# Varying a minibinder against a Fusobacteriales phosphoesterase

The target is a phosphoesterase from Fusobacteriales.

Target sequence: MKKILVLSDSHSYFDKVLKIFEKEKPDIVIGAGDGIKDIEELSYVYPKAKYYMVKGNCDFFDRSHNEENLFEIDGIKVFLTHGHLYDVKRTLNSIKEIGKKLNVSLIVFGHTHKPYIEKDGNMTLFNPGATKDGRYGIIILEQGNIELFHKQL

Starting binder: SPRYPSARMRRQLAALGFAELSEPELRFAARLEKWARAKGFSAEDVAERLRRFRENYGTEEGRRRRR

Computed backbone of the complex, before any changes:
Amino acid sequence: MKKILVLSDSHSYFDKVLKIFEKEKPDIVIGAGDGIKDIEELSYVYPKAKYYMVKGNCDFFDRSHNEENLFEIDGIKVFLTHGHLYDVKRTLNSIKEIGKKLNVSLIVFGHTHKPYIEKDGNMTLFNPGATKDGRYGIIILEQGNIELFHKQL
Amino acid sequence: SPRYPSARMRRQLAALGFAELSEPELRFAARLEKWARAKGFSAEDVAERLRRFRENYGTEEGRRRRR
Repeated sequence: MKKILVLSDSHSYFDKVLKIFEKEKPDIVIGAGDGIKDIEELSYVYPKAKYYMVKGNCDFFDRSHNEENLFEIDGIKVFLTHGHLYDVKRTLNSIKEIGKKLNVSLIVFGHTHKPYIEKDGNMTLFNPGATKDGRYGIIILEQGNIELFHKQL
Repeated sequence: SPRYPSARMRRQLAALGFAELSEPELRFAARLEKWARAKGFSAEDVAERLRRFRENYGTEEGRRRRR
């Protein structure tokens, strides 16, 4: 079993990021942008967890991280992006199209500040909501099964 | 919001071995002070997390390699 913490849009509310991590004690952290410094600093305090992160539109000054990330956790192929490059505030059509082209099982995004989950065939779209508002996601991976939860402080 | 910890927190941290703090450490300690106050954590609890930050800052290259 692996426990994944999904954060987005922490916007310098590091106290909330830290509180959530210490409560949930995840194996993996996914940061979907607009708070990349918060995720970086979390990794210095808790270096044993594995971190995947992207920058968002408000992380413009960061030169160390990409705007997109494609990775695999226990056979689950994940596309990670903040979503601003795919116009997710207006439509999910473009982000779904790229997810299907890349043949991913999971798209993690942010930007809208709205918790969201949608199954589209064998692909799931997941937005944890804004961590500045105390919202976050938990994903449980166990023996090829995936469970997704929206949570709030 | 303050970018640096209070004078009281700085004195407490200095007494715990953190008399000299880098710019990133100062900003980090200010964020920790807010969290410690909300949770009732002591200056020792802040110092422990600051110690981890100091030990691992700049050594995280492999864990953040994905872009």

Every structure and outcome here is a computational prediction, and none comes from an assay.

## Trial 1: R31→I, R52→M, R63→L

Q: Our template, the best design so far, is the starting binder. Its R31 forms salt bridges with target D38 and E41, touches F14 and sits near the like-charged K37. Binder R52 touches target V45, while binder R63 has no steady partner. Following R31→I, R52→M and R63→L, how does binding compare?

A: It is predicted to be worse, with no reliable placement on the target. Trading three charges for hydrophobic groups may suit these surroundings poorly, but no single mutation can be blamed.

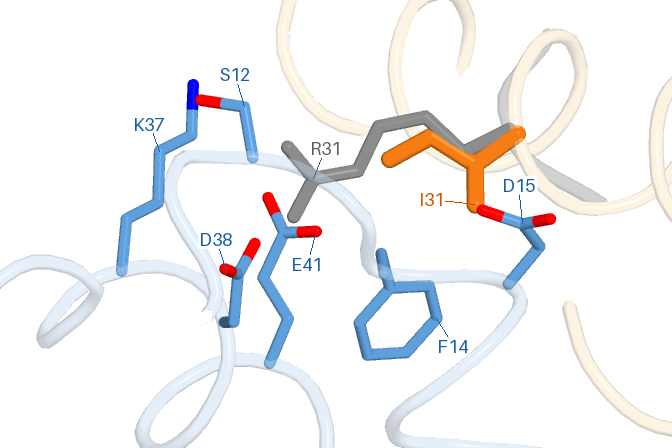
R31→I laid onto the template's pose, with the old side chain gray, the new one orange, and target residues including F14, D38 and E41 blue. Each close-up shows one of several predicted models, with close polar atoms joined by dashes; the text follows the consensus of the predictions, so the two can differ.

## Trial 2: R52→W, R66→L

Q: Binder R52, in helix 3, rests on target V45, and binder loop residue R66 grazes target M53 and H65. Suppose we could order the R52→W, R66→L variant: does it bind better or worse?

A: Neither; predicted binding is about the same, so the template stays. The binder shifts, putting W52 against target Y44 and P47, and L66 against target Y51 and M53. Losses elsewhere, such as binder F28 leaving target F14, may offset the gains.

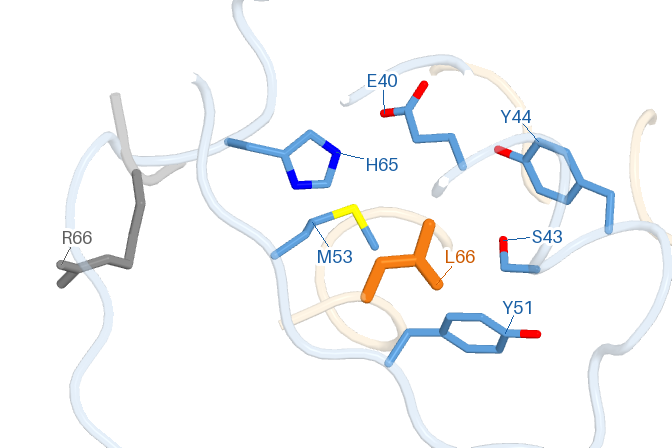
R66→L near target Y51, M53 and H65, with the old binder laid onto the new pose.

## Trial 3: R31→A, E60→F

Q: Binder R31 reaches from helix 2 to target D38 and E41, whereas binder E60, in helix 4, makes no lasting contact. Do R31→A and E60→F enhance binding?

A: No, they reduce predicted binding and leave the pose uncertain. Losing a charged group at the interface could contribute, as could exposing a hydrophobic ring.

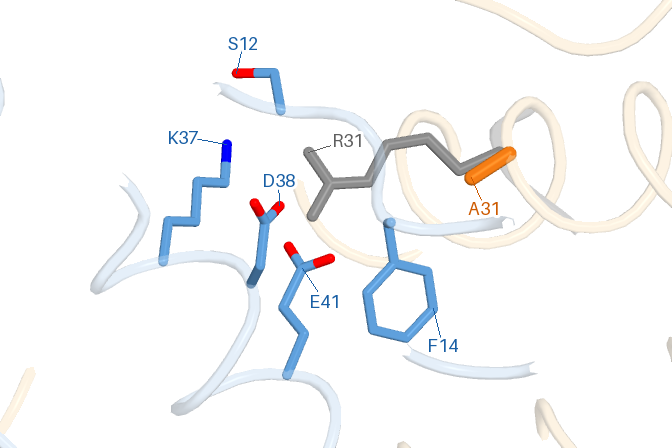
R31→A overlaid on the template's pose, near target F14, D38 and E41.

## Trial 4: F28→I

Q: Binder F28, in helix 2, nestles against target F14, E41 and V45. Would you call F28→I better, worse or a tie?

A: Worse, by prediction, and no dependable pose emerges. Isoleucine is still hydrophobic, so this patch probably needs the reach and flat face of the ring.

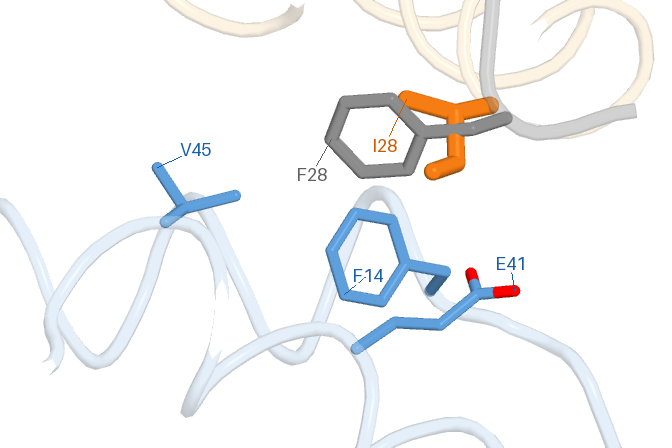
F28→I overlaid on the template's pose, beside target F14, E41 and V45.

## Trial 5: N56→Y

Q: Binder N56, in helix 3, lies against target Y44 and P47 and hydrogen-bonds to the Y44 backbone. Would swapping the template for N56→Y improve it?

A: No, it is a predicted setback, with no settled pose. Tyrosine is probably too large to reproduce the short amide's backbone bond.

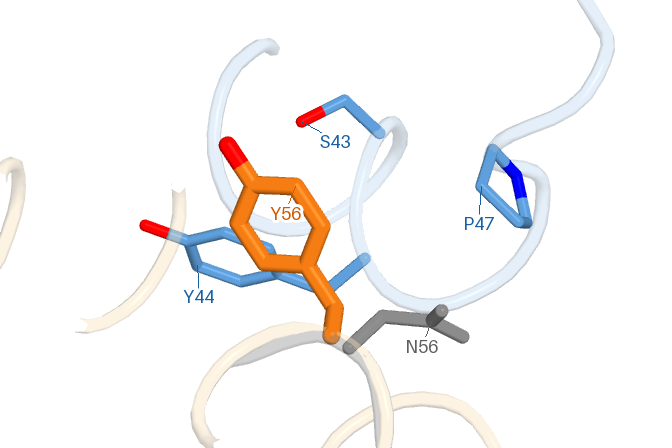
N56→Y overlaid on the template's pose, near target S43, Y44 and P47.

## Trial 6: F53→I

Q: Binder F53, also in helix 3, presses on target E41 and Y44. Following F53→I, how does the binder compare with the template?

A: It is expected to bind worse, and its placement is unclear. A shorter, branched side chain may cover target Y44 less well than a ring.

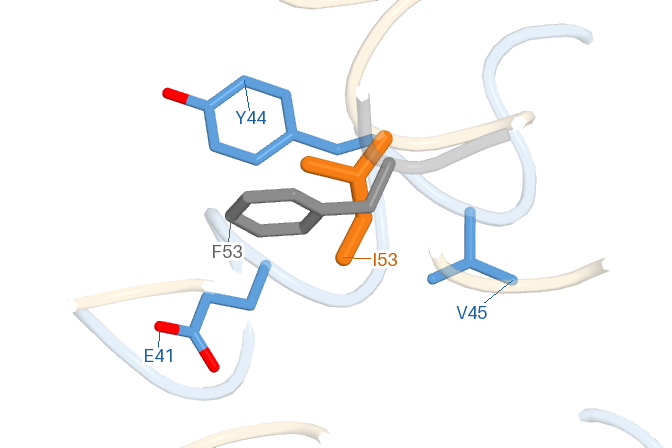
F53→I overlaid on the template's pose, beside target E41, Y44 and V45.

## Trial 7: R31→M, L32→E

Q: Binder R31 pairs with target D38 and E41, and its neighbour L32 brushes target F14 and L18. If we order R31→M with L32→E, should we expect better or worse?

A: Worse; predicted binding drops, without a trustworthy pose. A charge beside two hydrophobic target residues is plausibly costly, though methionine's part cannot be separated out.

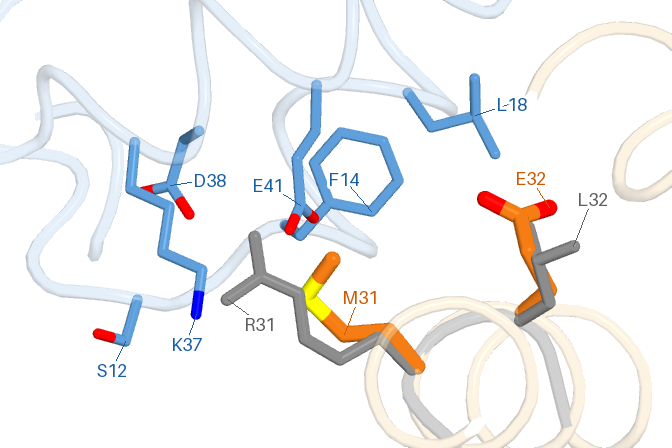
R31→M and L32→E overlaid on the template's pose, near target F14, L18, D38 and E41.

## Trial 8: R31→H, R49→N

Q: Besides the salt bridges from R31, the binder has one from R49, in helix 3, to target E22. R49 also touches target V45. Do R31→H and R49→N enhance binding?

A: No, computed binding falls and the pose is unresolved. Asparagine may be too short to reach target E22, but the histidine could matter too.

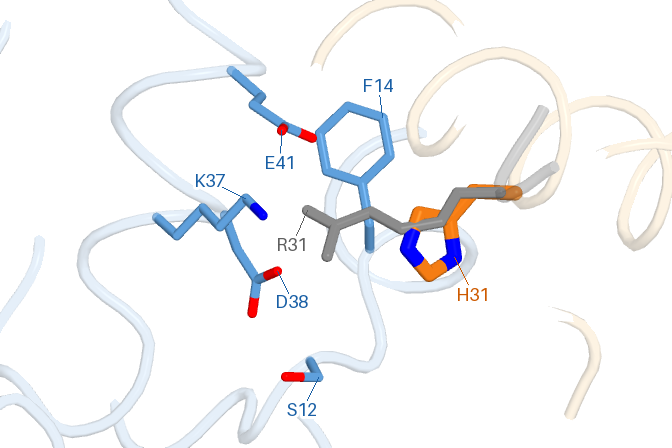
R31→H overlaid on the template's pose, near target K37, D38 and E41.

## Trial 9: R27→A, F53→Y

Q: Binder R27, in helix 2, sits near another positive charge, target K37, and binder F53 meets target E41 and Y44. Is R27→A with F53→Y better, worse or a tie?

A: Worse in the prediction, with no convincing placement. Alanine should relieve a repulsion, so perhaps the added hydroxyl fits badly, although neither mutation is tested alone.

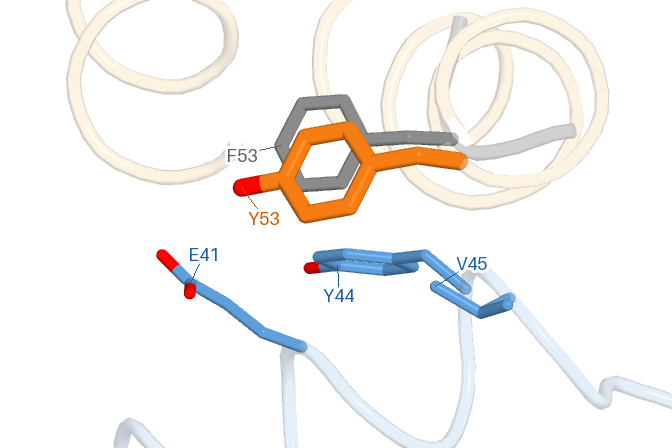
F53→Y overlaid on the template's pose, beside target E41, Y44 and V45.

## Trial 10: N56→E, Y57→V

Q: Binder N56 and the loop residue after it, Y57, both lean on target Y44. Would taking N56→E and Y57→V improve the design?

A: No, this is a modelled setback with an uncertain pose. Glutamate cannot donate a hydrogen bond as asparagine can, and valine offers less surface than tyrosine, so either might loosen the hold on target Y44.

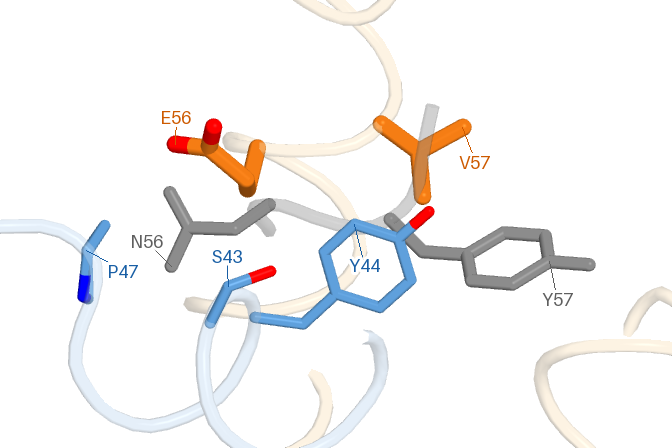
N56→E and Y57→V with target S43, Y44 and P47.

## Trial 11: K39→W, N56→L, R67→H

Q: Binder K39, in helix 2, touches target K19, and binder N56 bonds to the target backbone. The binder's terminal R67 skims target S64, H65 and N69. After K39→W, N56→L and R67→H, how does binding compare?

A: It is predicted to be worse, and no clear pose forms. Every replacement of N56 so far has lost, which suggests its amide matters, though the bulky tryptophan may also interfere.

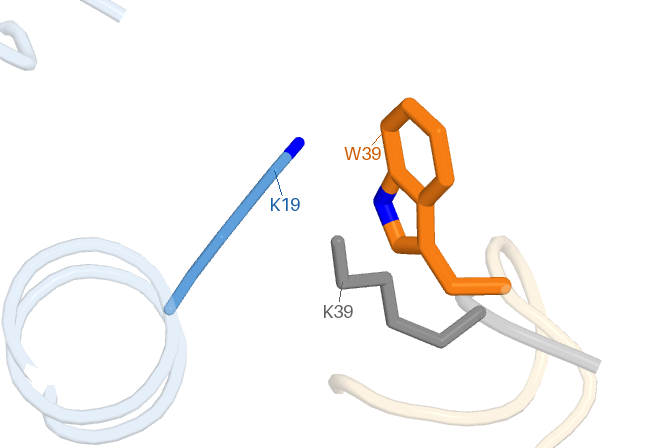
K39→W overlaid on the template's pose, next to target K19.

## Trial 12: K39→N, R49→Y, R66→L

Q: Binder K39 lies against target K19, binder R49 pairs with target E22, and binder R66 only just reaches target M53 and H65. Would an order for K39→N, R49→Y and R66→L bring a better or worse binder?

A: Better; predicted binding improves greatly, and this becomes the template. Binder N39 hydrogen-bonds to target D15. Binder Y49 covers target L18, E22 and V45, with a hydrogen bond to E22, and binder L66 settles against target E40, Y44, M53 and H65. Removing a positive charge beside target K19 and anchoring the binder's tail are both plausible gains, but this trial isolates neither.

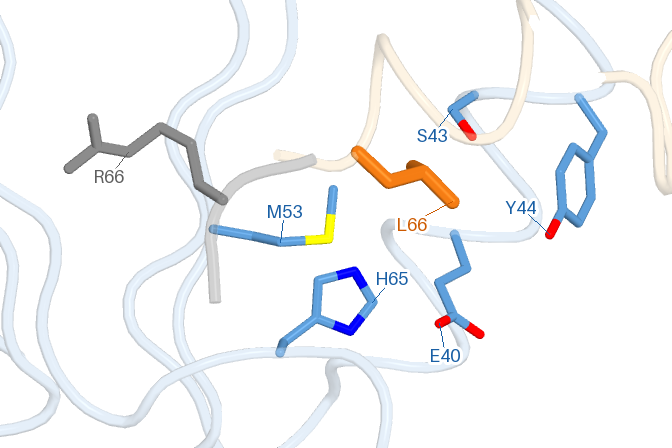
R66→L among target E40, Y44, M53 and H65, with the old binder laid onto the new pose.

## Trial 13: R31→D, F41→K

Q: In the new template, R31 still bridges to target D38 and E41, and binder loop residue F41 touches target L18. Do R31→D and F41→K enhance binding?

A: Yes, they enhance predicted binding, and both are carried forward. Binder D31 touches target F14 and E41, despite sharing the latter's charge, while binder K41 has no steady partner. Binder W35 regains target L18, which may help, though binder N39 loses its bond to target D15. The contacts do not readily explain the gain, but the R31 salt bridges are evidently dispensable here.

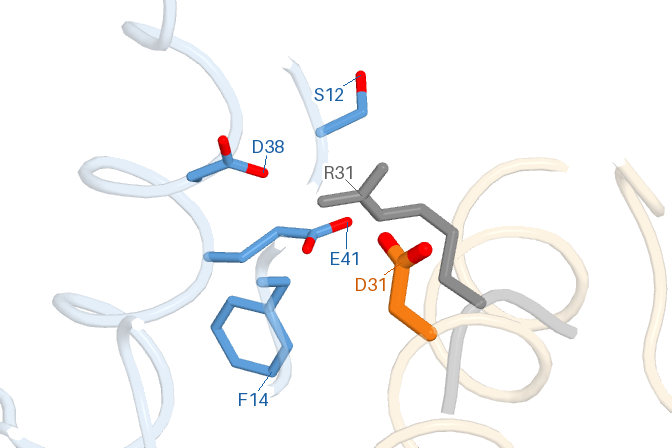
R31→D with target S12, F14, D38 and E41.

## Trial 14: Y49→R

Q: Binder Y49 lies across target L18, E22 and V45 and now hydrogen-bonds to both target E22 and Y46. Is Y49→R, which restores the starting residue, better, worse or a tie?

A: Better, by prediction, and it becomes the template. Binder R49 forms a salt bridge with target E22 and keeps touching V45, while binder N39 gains a hydrogen bond to target K19. Charge pairing seems worth more here than the ring's broader contact. This also suggests that trial 12 owes its gain to the other mutations.

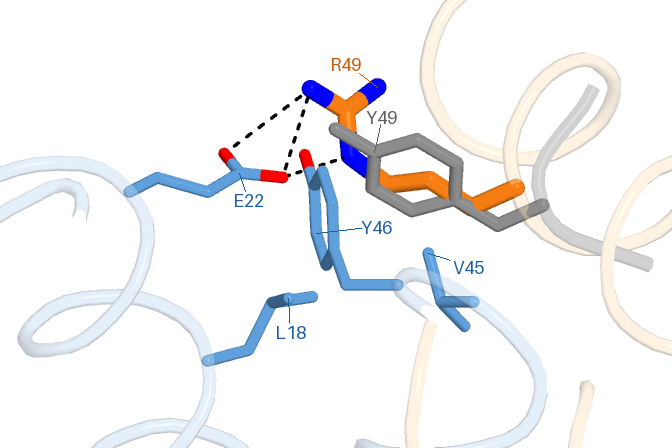
Y49→R with target L18, E22, V45 and Y46.

## Trial 15: W35→F

Q: Binder W35, in helix 2, rests on target D15 and L18. Would replacing the template with W35→F be an improvement?

A: No, it is a large predicted setback. Binder F35 touches target D15, L18 and K19, while binder L66 loses target M53. These changes hardly explain so large a drop; tryptophan's bigger ring may simply fit more snugly.

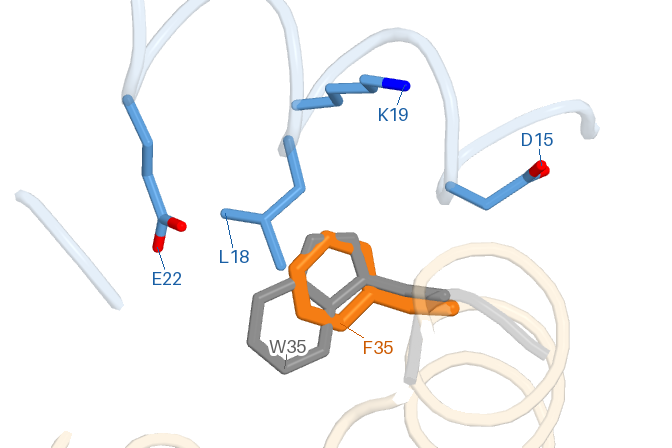
W35→F with target D15, L18, K19 and E22.

## Trial 16: K34→Q, W35→T, R65→Y

Q: Binder K34 forms a salt bridge with target D15, which binder W35 also touches. From helix 4, binder R65 hydrogen-bonds to the backbone of target P47. Following K34→Q, W35→T and R65→Y, how does the binder compare?

A: It is expected to bind far worse, with no credible pose. Given trial 15, losing tryptophan may be enough, and disturbing the two polar links could add to the cost.

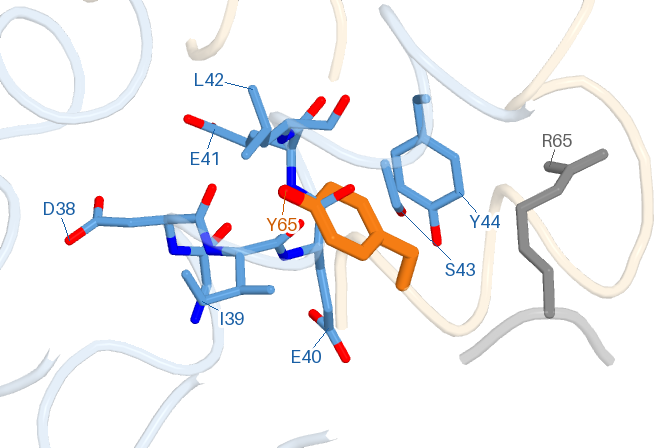
R65→Y overlaid on the template's pose, with target residues K37 through Y44.

## Trial 17: F53→L, Y57→M

Q: Binder F53 and Y57 both set their rings against target Y44. Before ordering F53→L with Y57→M, should we expect better or worse?

A: Worse; computed binding drops sharply. Both new side chains still touch target Y44, so the contacts alone give no explanation. Flat rings probably fit that tyrosine better than aliphatic chains do.

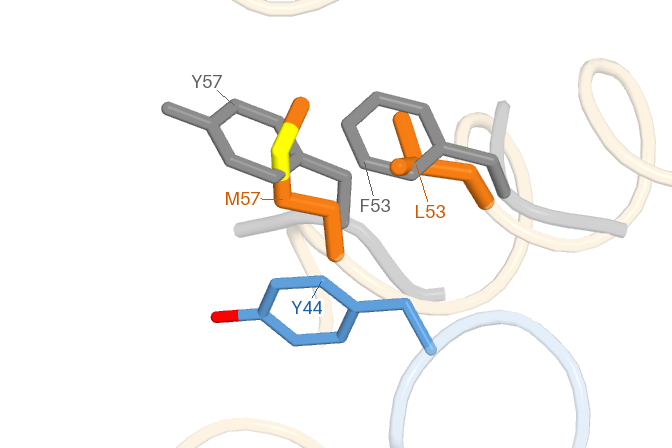
F53→L and Y57→M around target Y44.

## Trial 18: N39→D

Q: Binder N39 touches target K19 and hydrogen-bonds to it. Does N39→D enhance binding?

A: No, predicted binding is essentially unaltered, and the template keeps N39. Aspartate forms a salt bridge with target K19, but the cost of drawing water away from the charges may cancel the benefit.

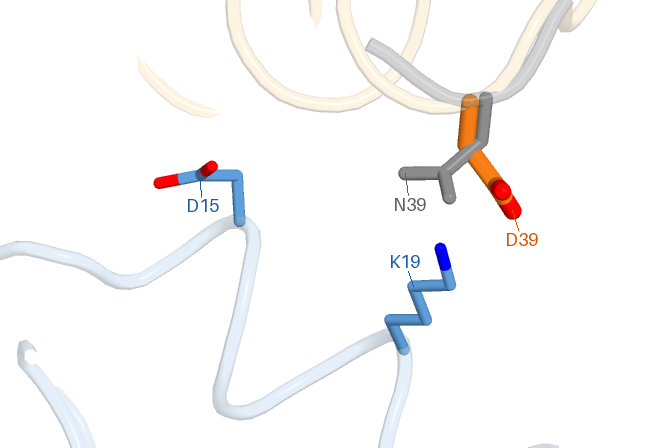
N39→D with target D15 and K19.

## Trial 19: L32→Y, K34→R, W35→D

Q: Binder L32 lightly touches target F14 and L18, binder K34 pairs with target D15, and binder W35 covers target D15 and L18. Are L32→Y, K34→R and W35→D together better, worse or a tie?

A: Far worse in the prediction, with no reliable placement. Aspartate removes the large ring and would put a negative charge near target D15, making it the likeliest cause, though the other mutations may contribute.

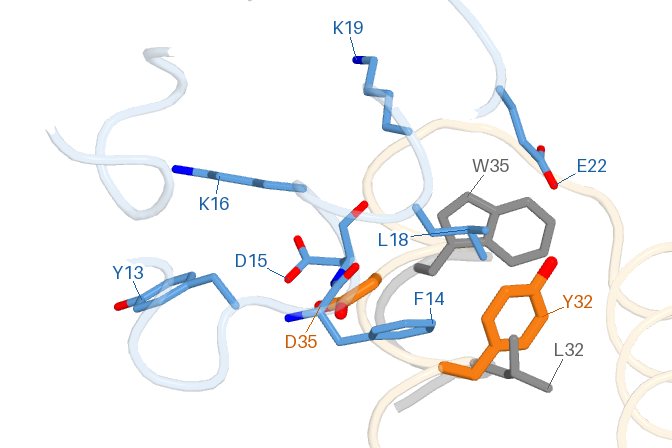
W35→D and L32→Y overlaid on the template's pose, near target F14, D15, L18 and K19.

## The best design and what the target favors

The best design comes from trial 14. It carries R31→D, K39→N, F41→K and R66→L, and is predicted to bind far better than the start, with a confidently modelled interface.

Final binder: SPRYPSARMRRQLAALGFAELSEPELRFAADLEKWARANGKSAEDVAERLRRFRENYGTEEGRRRLR

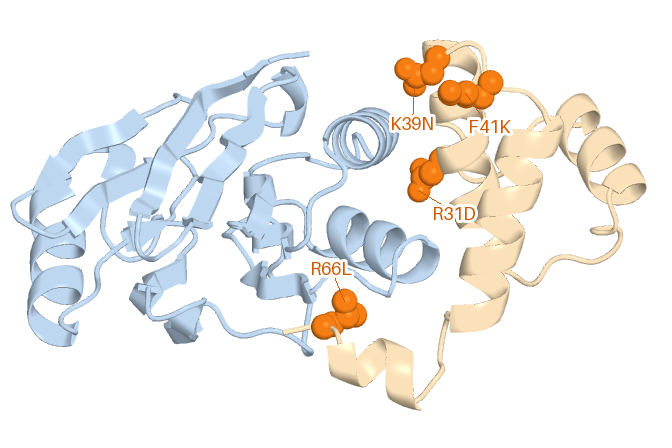
The whole final complex, with the target pale blue, the binder pale orange and the side chains that differ from the start as orange spheres.

The predictions favor an aromatic core on the binder: F28 against target F14, E41 and V45, W35 against target D15 and L18, and F53 with Y57 around target Y44. Single mutations support the first three, while Y57 changes only alongside other residues.

Around that core, they favor arginine at binder position 49 to pair with target E22, and asparagine at 56 to bond to the target Y44 backbone. Binder K34 and R65 add polar links to target D15 and P47, though neither is tested alone. Binder position 39 accepts asparagine or aspartate about equally. Leucine at 66, against target E40 and M53, arrives as part of a winning combination, as do binder D31 and K41, so their individual worth is uncertain.

The predictions argue against shrinking the core rings, replacing binder N56, or putting an acid at binder position 32 or 35. Uncharged residues at binder position 31 also fare poorly, though always alongside other mutations. Above all, they favor keeping the size and shape of the core side chains, since a smaller one can touch the same target residues and still lose much of the predicted binding.